# Mutational analysis of a minibinder for cytidylate kinase

The target is cytidylate kinase from Candidatus Altarchaeales.

Target sequence: MIITLSGTIGSGKTTIANEISKLCFVHISAGEIMRRMAKERNLSLLEFSAYAEKNFEIDEEIDGLQMSLVKEEVKKGNNCVVEGRISWFVMKSDIKIFLDADIDVRAKRVVKREKCSYDDAISGIKNRELSEHKRFKEIYNIDINDLRNYDLCINTSKWDVESMKKIIWAAIENLKNKI

Starting binder sequence: SLADDIDFDAEPDEVFKKHLKKFRKVIKDNPDDEDAKSLRKILRRYVRARKKGKSKSHLFWLITVAAPLADRVLARN

The two are predicted to dock like this:
């Protein structure tokens, strides 16, 4: 089984991906891929992340490596949870999940994670999401914000981690029982 | 579908060449379709990525984007 996990900045994708991994899913982490790529270039993760933000071709290289890893795990008979903005489009996944949260909640999570001001977090989220939306529309002719692309859309402002696990587990169980 | 026919165990160029005629036909038959226009751009990016020596994973990524674009055009016709 392949689950694709997309979502807005600060929506809690990695937390939810880690919880899904506890259900016998291999989490294909973009962070691990970025750490490997940074090491290969003799850069810190911070330096590489700054470089990657300026170079869309690096994002495609990360996505390509992620897809290669998913293919390898599927050959082993493993289930995968894949974090990606367009993984739902390029992979034949069984469940396409989209996570969102209220802008205030997302900004507070960014403040805590990046140790920036609230106003900088709001501006950073808006600017990055507008830039990404435009790029994906121009490059791939897809609207990543169209909720019709996804099978399950969840607002993480409303649910704690345990409730999110139950919701996602119910989706997984019901899909297994349909065949 | 074209997305289901991708052989990830073959070399990217073999897979690209196998599907190229079908991709070109989709583009030729649907010149005003926005997915077909994007498909044409992706095919050009594949050629440039090859010339730049991009990784096998990057080349397969471009093929895996091309196939569902073509499939969406074909589904409307």
């Amino acid at each position: 089984m392949i689950i694709t996990l997309s979502g807005t900045i600060g929506s809690g994708k990695t937390t939810i991906a880690n919880e899904i991994s506890k259900l016998c899913f291999v989490h294909i982490s973009a962070g691990e891929i970025m750490r490997r790529m940074a090491k290969e270039r003799n850069l810190s993760l911070l330096e590489f992340s700054a470089y990657a933000e300026k170079n869309f071709e690096i994002d495609e290289e990360i996505d390509g490596l992620q897809m290669s890893l998913v293919k390898e795990e599927v050959k082993k008979g493993n289930n995968c949870v894949v974090e990606g903005r367009i993984s739902w489009f390029v992979m034949k996944s069984d469940i396409k999940i989209f996570l969102d949260a209220d802008i205030d909640v997302r900004a507070k999570r960014v403040v805590k994670r990046e140790k920036c001001s609230y106003d900088d977090a709001i501006s950073g989220i808006k600017n990055r999401e507008l830039s990404e939306h435009k790029r994906f529309k121009e490059i791939y002719n897809i609207d990543i914000n169209d909720l019709r692309n996804y099978d399950l859309c969840i607002n993480t402002s409303k649910w704690d981690v345990e409730s999110m696990k139950k919701i996602i587990w119910a989706a997984i169980e019901n899909l297994k029982n349909k065949i | 579908s074209l997305a289901d026919d991708i052989d990830f165990d073959a070399e990217p160029d073999e897979v690209f060449k196998k599907h190229l005629k079908k991709f070109r036909k989709v583009i030729k038959d649907n010149p005003d379709d926005e997915d077909a226009k994007s498909l044409r751009k992706i095919l050009r990016r594949y050629v440039r990525a090859r010339k730049k020596g991009k990784s096998k994973s990057h080349l397969f990524w471009l093929i895996t984007v091309a196939a569902p674009l073509a499939d969406r055009v074909l589904a409307r016709n």

Every structure and ranking here reflects a computed prediction of the interface, and none comes from a laboratory measurement.

## 1. Binder positions 45 and 61

With lysine in place of both Arg45 and Trp61, the binder ranks far worse than the starting design. Arg45 originally forms a salt bridge with target Glu60, while Trp61 lies against target Glu60, Asp63, Gly64, Ile86 and Val90 and hydrogen-bonds to Tyr140. The mutant cannot be placed reliably. Losing the broad aromatic ring is a plausible cause, although the mutations are not separated.

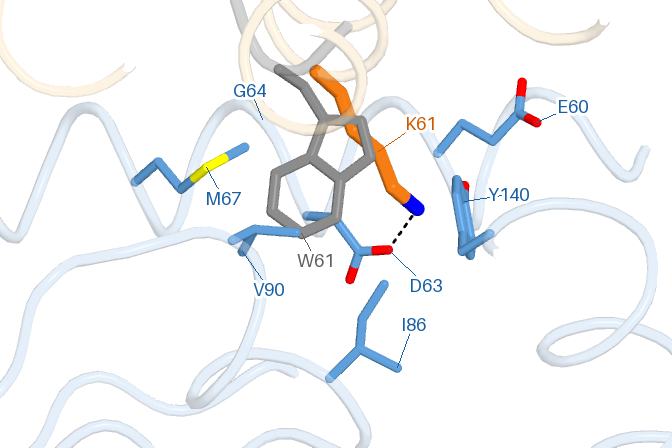
Lysine (orange) in place of Trp61 (gray), with target residues including Asp63, Ile86 and Tyr140 in blue. Here and below, any dashes link polar atoms that lie close in one sampled model; the discussion ignores those that don't recur across predictions.

## 2. Binder positions 35 and 60

Glutamate in place of Asp35, with asparagine in place of Phe60, ranks worse. In the starting design, Asp35 hydrogen-bonds to target Asn141 and Phe60 only grazes target Met67. The mutant's placement is too uncertain to explain the decline.

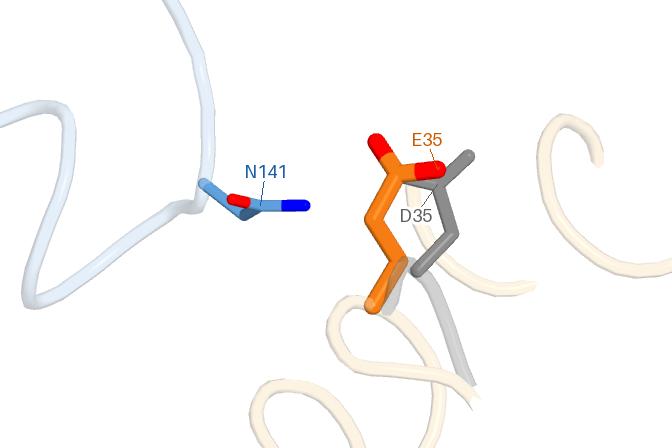
Glutamate in place of Asp35, beside target Asn141.

## 3. Binder position 38

Threonine in place of Ser38 ranks far better and becomes the running best. On helix 2, serine merely skims target Ile139, Tyr140 and Asn141, whereas threonine settles against the latter two. Its extra methyl group probably fills a small gap. The gain comes even though binder Lys52 loses its salt bridge to target Glu57 and binder His58 its packing against target Glu60.

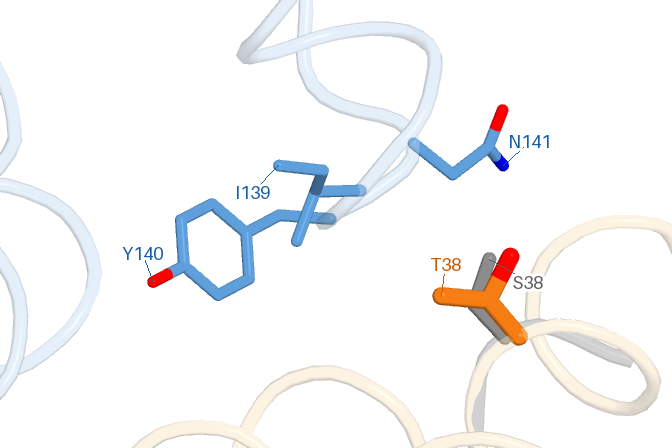
Threonine in place of Ser38, with target Ile139, Tyr140 and Asn141.

## 4. Binder position 8

Tryptophan in place of Phe8 leaves the ranking about level, so phenylalanine stays. Either ring at this loop position rests against target Met67 and Lys71. The mutant adds a backbone hydrogen bond to Lys71 without evident benefit.

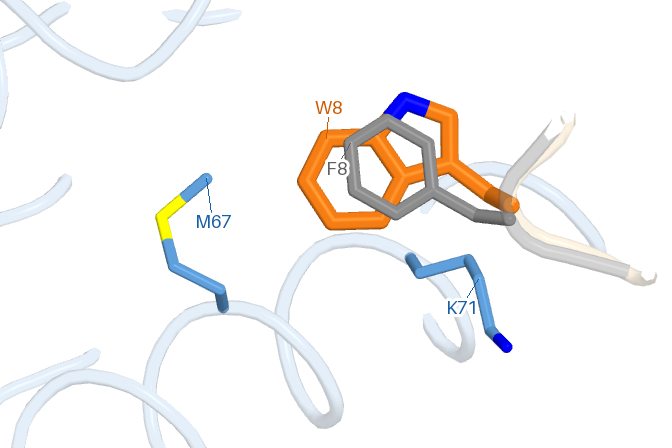
Tryptophan in place of Phe8, with target Met67 and Lys71.

## 5. Binder positions 34, 65 and 68

This round puts tyrosine in place of Glu34, tryptophan in place of Val65 and lysine in place of Pro68, and ranks far worse. Tyr34 meets target Asn141 more fully, Trp65 reaches beyond target Tyr140 to Glu60 and Ile139, and Lys68 adds a hydrogen bond to the backbone of target Phe89. However, binder Thr38 and Ile42 both lose their packing against Tyr140, and Thr38 also against Asn141. The bulky tryptophan may crowd helix 2 away from this patch.

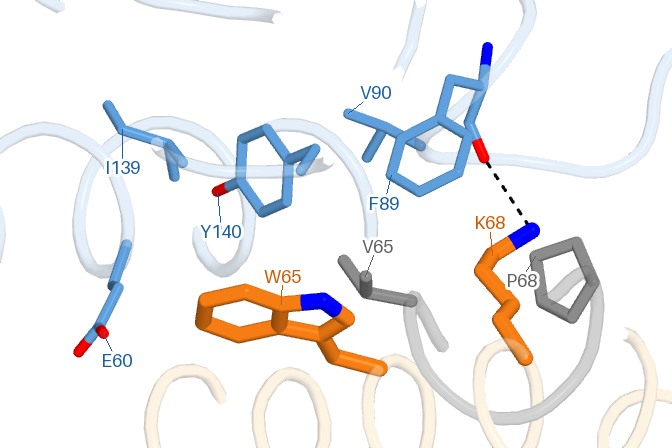
Tryptophan in place of Val65 and lysine in place of Pro68, with target Glu60, Phe89 and Tyr140.

## 6. Binder positions 34, 42 and 65

Serine in place of Glu34, asparagine in place of Ile42 and phenylalanine in place of Val65 together rank far worse. Ser34 gains a hydrogen bond to target Asn141, and Phe65 spreads over target Phe89, Val90 and Tyr140. Yet Tyr140 loses both its contact with binder position 42 and its hydrogen bond with binder Trp61. A large ring at 65 may again disturb its neighbours, though the polar Asn42 could contribute.

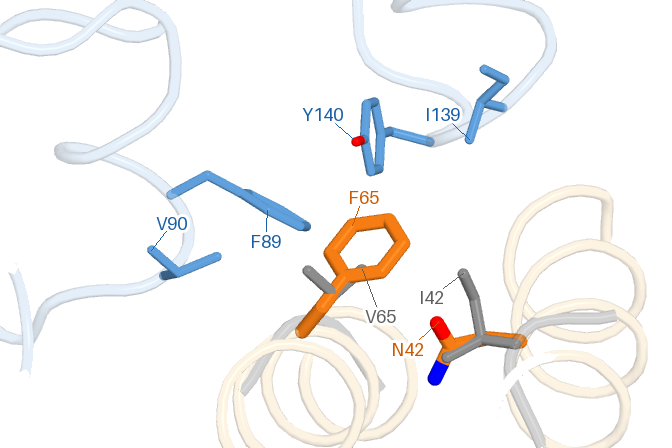
Phenylalanine in place of Val65 and asparagine in place of Ile42, with target Phe89, Val90 and Tyr140.

## 7. Binder positions 38, 45 and 69

With arginine in place of Thr38, lysine in place of Arg45 and methionine in place of Leu69, the design ranks far worse. In the running best, Thr38 meets target Tyr140 and Asn141, Arg45 pairs with target Glu60, and Leu69 touches target Phe89. No dependable arrangement emerges for the mutant. Arginine may be too long for position 38, but its effect is not isolated.

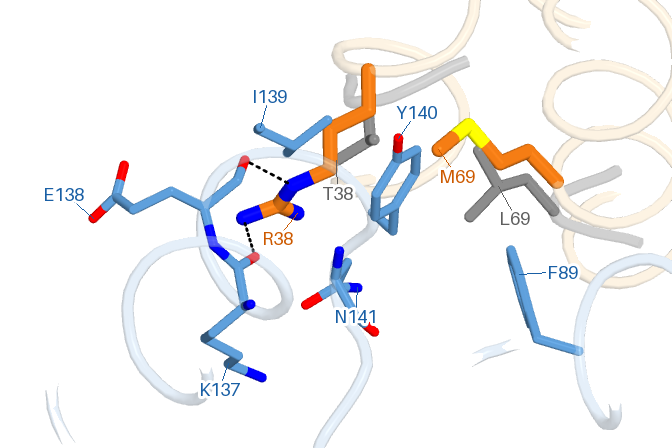
Arginine in place of Thr38 and methionine in place of Leu69, with target Phe89, Tyr140 and Asn141.

## 8. Binder positions 8 and 35

Methionine in place of Phe8, combined with glutamate in place of Asp35, ranks worse. Methionine preserves the contacts with target Met67 and Lys71. Glu35 touches target Asn141 without aspartate's hydrogen bond, and binder Arg72 loses its bond to that residue's backbone. Both rounds containing Glu35 decline, suggesting that the shorter acid fits better.

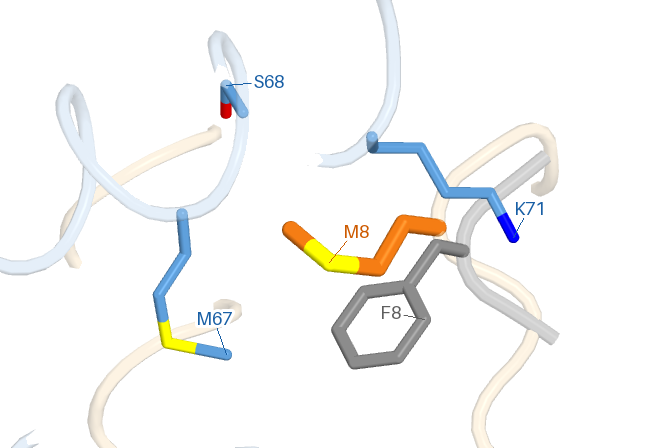
Methionine in place of Phe8, with target Met67, Ser68 and Lys71.

## 9. Binder position 38

Glutamine in place of Thr38 ranks far worse. It retains contact with target Tyr140 and Asn141, and also touches Ile139 and hydrogen-bonds to its backbone, so the contacts do not explain the fall. Taken with serine and arginine, the result suggests a site suited to a compact, branched side chain.

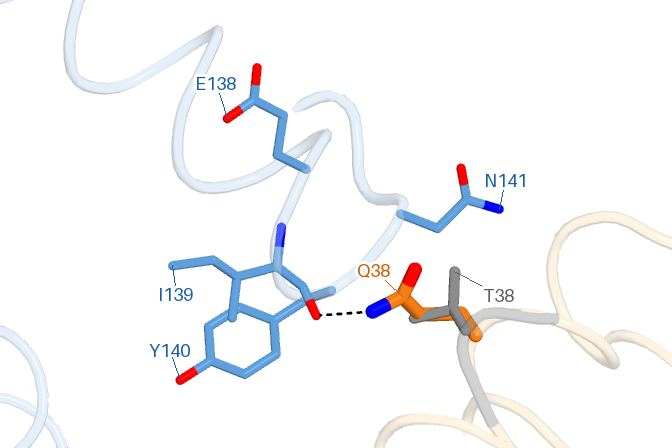
Glutamine in place of Thr38, with target Ile139, Tyr140 and Asn141.

## 10. Binder positions 49 and 68

Leucine in place of Ala49 and lysine in place of Pro68 rank far better, and both are carried forward. Leu49 reaches target Glu57, which alanine does not steadily touch, and Lys68 covers target Val90 as well as Phe89. Binder Lys52 regains its salt bridge to Glu57, and binder His58 settles against target Glu60 and Glu61.

Lysine's long hydrocarbon stem can lie along a nonpolar surface, and removing proline may regularize helix 3. Neither mutation can be credited alone, and Lys68 is also present in the decline of round 5.

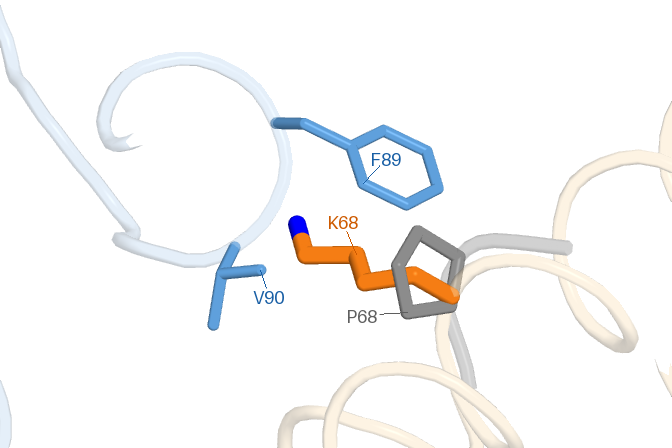
Lysine in place of Pro68, with target Phe89 and Val90.

## 11. Binder positions 45, 60 and 61

A design with tyrosine in place of Arg45, valine in place of Phe60 and threonine in place of Trp61 ranks worse. Tyr45 trades the salt bridge with target Glu60 for a hydrogen bond and packing, while Val60, like phenylalanine, only brushes target Met67. Thr61 bonds to the backbone of target Glu60 and Gly64 but gives up Asp63, Met67, Ile86, Val90 and Tyr140. It is probably too small to cover this largely nonpolar patch.

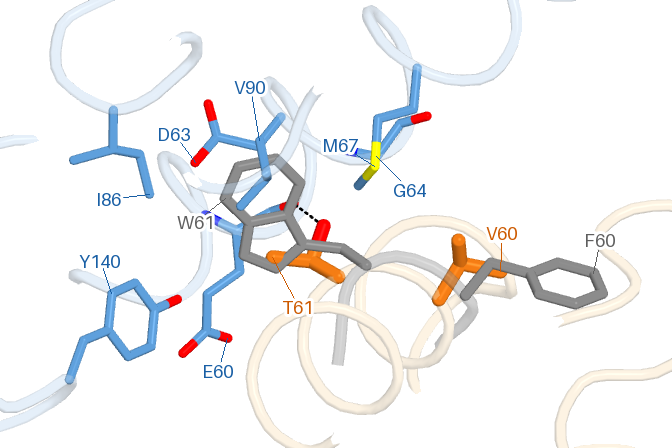
Threonine in place of Trp61 and valine in place of Phe60, with target Glu60, Gly64 and Met67.

## 12. Binder position 47

Isoleucine in place of Val47 ranks about the same and is not kept. Neither side chain makes lasting contact with the target from this helix 2 position.

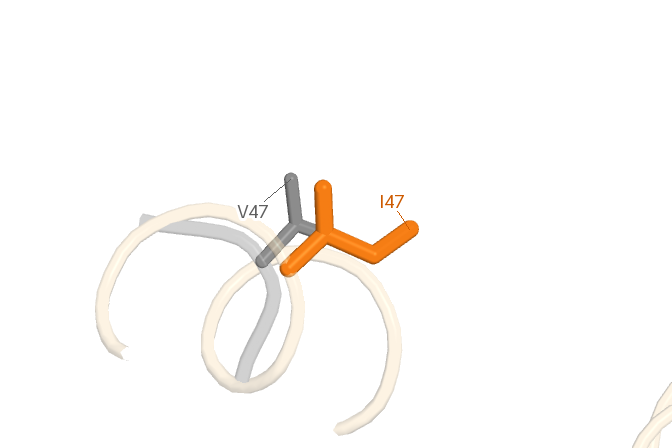
Isoleucine in place of Val47, with no target residue near enough to draw.

## 13. Binder positions 34 and 42

With serine in place of Glu34 and threonine in place of Ile42, the ranking is essentially unchanged and the running best stands. Ser34 gains a hydrogen bond to target Asn141, while Thr42 loses contact with target Tyr140. The effects may be small or may cancel. The similar trade in round 6 casts further suspicion on Phe65.

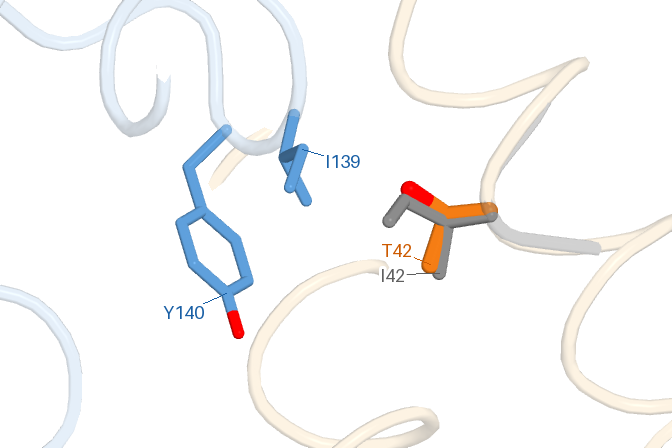
Threonine in place of Ile42, with target Ile139 and Tyr140.

## 14. Binder positions 17, 52 and 61

Glutamate in place of both Lys17 and Lys52, with phenylalanine in place of Trp61, ranks better, and all three join the running best. Position 17, on helix 1, has no stable target contact either way. Glu52 exchanges a salt bridge with target Glu57 for a normally unfavorable meeting of like charges. Phe61 keeps tryptophan's broad footprint and lies against target Tyr140 instead of hydrogen-bonding to it. A better-fitting ring is a plausible but unisolated explanation.

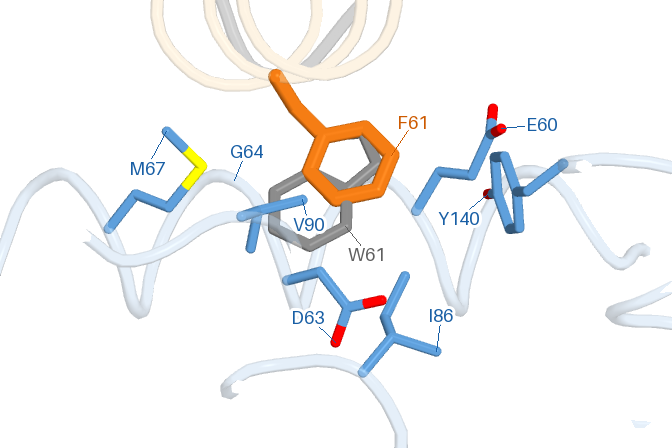
Phenylalanine in place of Trp61, with target Met67, Ile86, Val90 and Tyr140.

## 15. Binder position 9

Glutamine in place of Asp9 makes no clear difference to the ranking, and aspartate remains. The loop's salt bridge to target Lys75 dwindles to a glancing contact, suggesting that this pair contributes little.

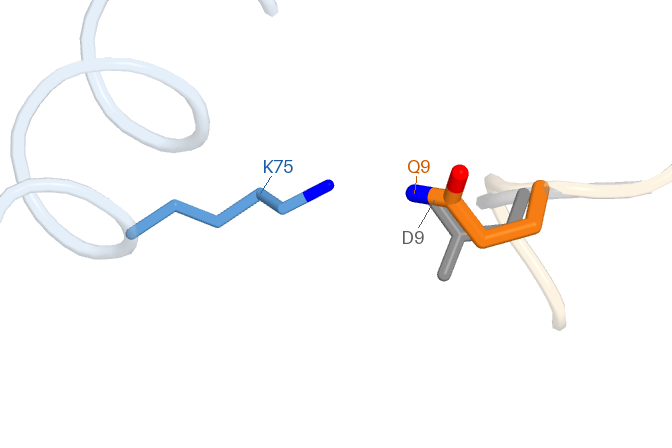
Glutamine in place of Asp9, beside target Lys75.

## 16. Binder positions 42, 45 and 61

Leucine in place of Ile42, tyrosine in place of Arg45 and lysine in place of Phe61 rank far worse. Leu42 still touches target Tyr140, but Tyr45 gives up salt bridges to target Glu57 and Glu60 for a hydrogen bond and packing with Glu60. Lys61 pairs with target Asp63 and bonds to Tyr140, yet leaves Gly64, Ile86 and Val90. Elsewhere, binder Lys54 pairs with Glu57, and binder Val65 takes over from Leu69 against target Phe89. The new polar contacts probably cannot replace aromatic coverage.

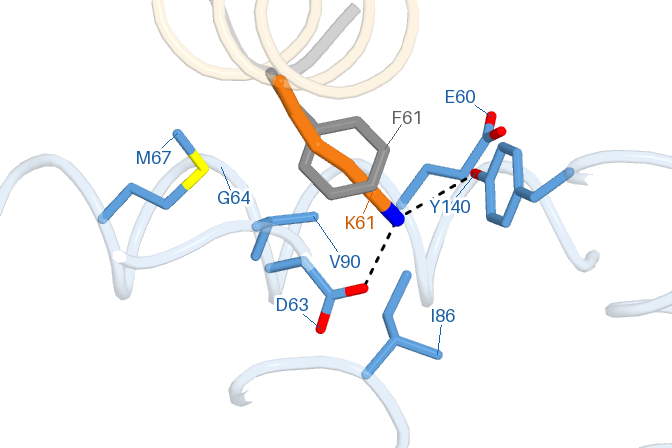
Lysine in place of Phe61, with target Asp63, Ile86, Val90 and Tyr140.

## What the target wants from a binder

The overall best design comes from round 14 and ranks far better than the start, with a confidently predicted interface. It carries Glu17, Thr38, Leu49, Glu52, Phe61 and Lys68.

Final binder sequence: SLADDIDFDAEPDEVFEKHLKKFRKVIKDNPDDEDAKTLRKILRRYVRLRKEGKSKSHLFFLITVAAKLADRVLARN

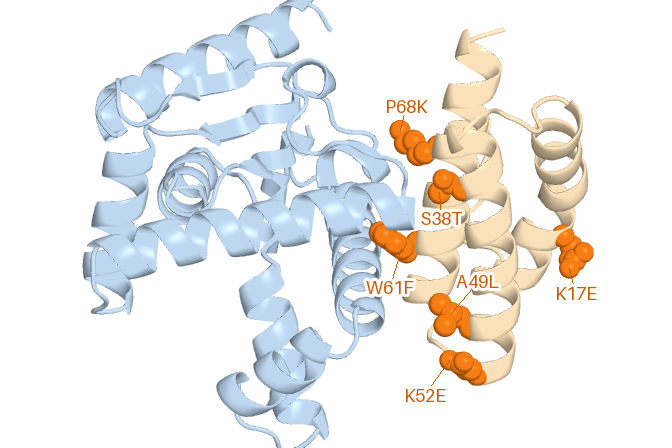
The final complex, with the target pale blue, the binder pale orange and the mutated side chains as orange spheres.

The predictions favor an aromatic residue at binder position 61, covering target Met67, Ile86, Val90 and Tyr140. The best-isolated preference is for threonine at 38, against target Tyr140 and Asn141. Combined mutations lend less direct support to a small valine at 65, aspartate at 35 for target Asn141, arginine at 45 for target Glu57 and Glu60, and leucine at 49 together with lysine at 68. Binder Lys68, Leu69 and Arg72 surround target Phe89, while either ring tried at position 8 suits target Met67 and Lys71.

The predictions disfavor long side chains at 38 and, more tentatively, lysine or threonine at 61, bulky rings at 65 and glutamate at 35. Added hydrogen bonds repeatedly fail to improve the ranking, so side-chain size and fit around target Tyr140 appear to be the better guide.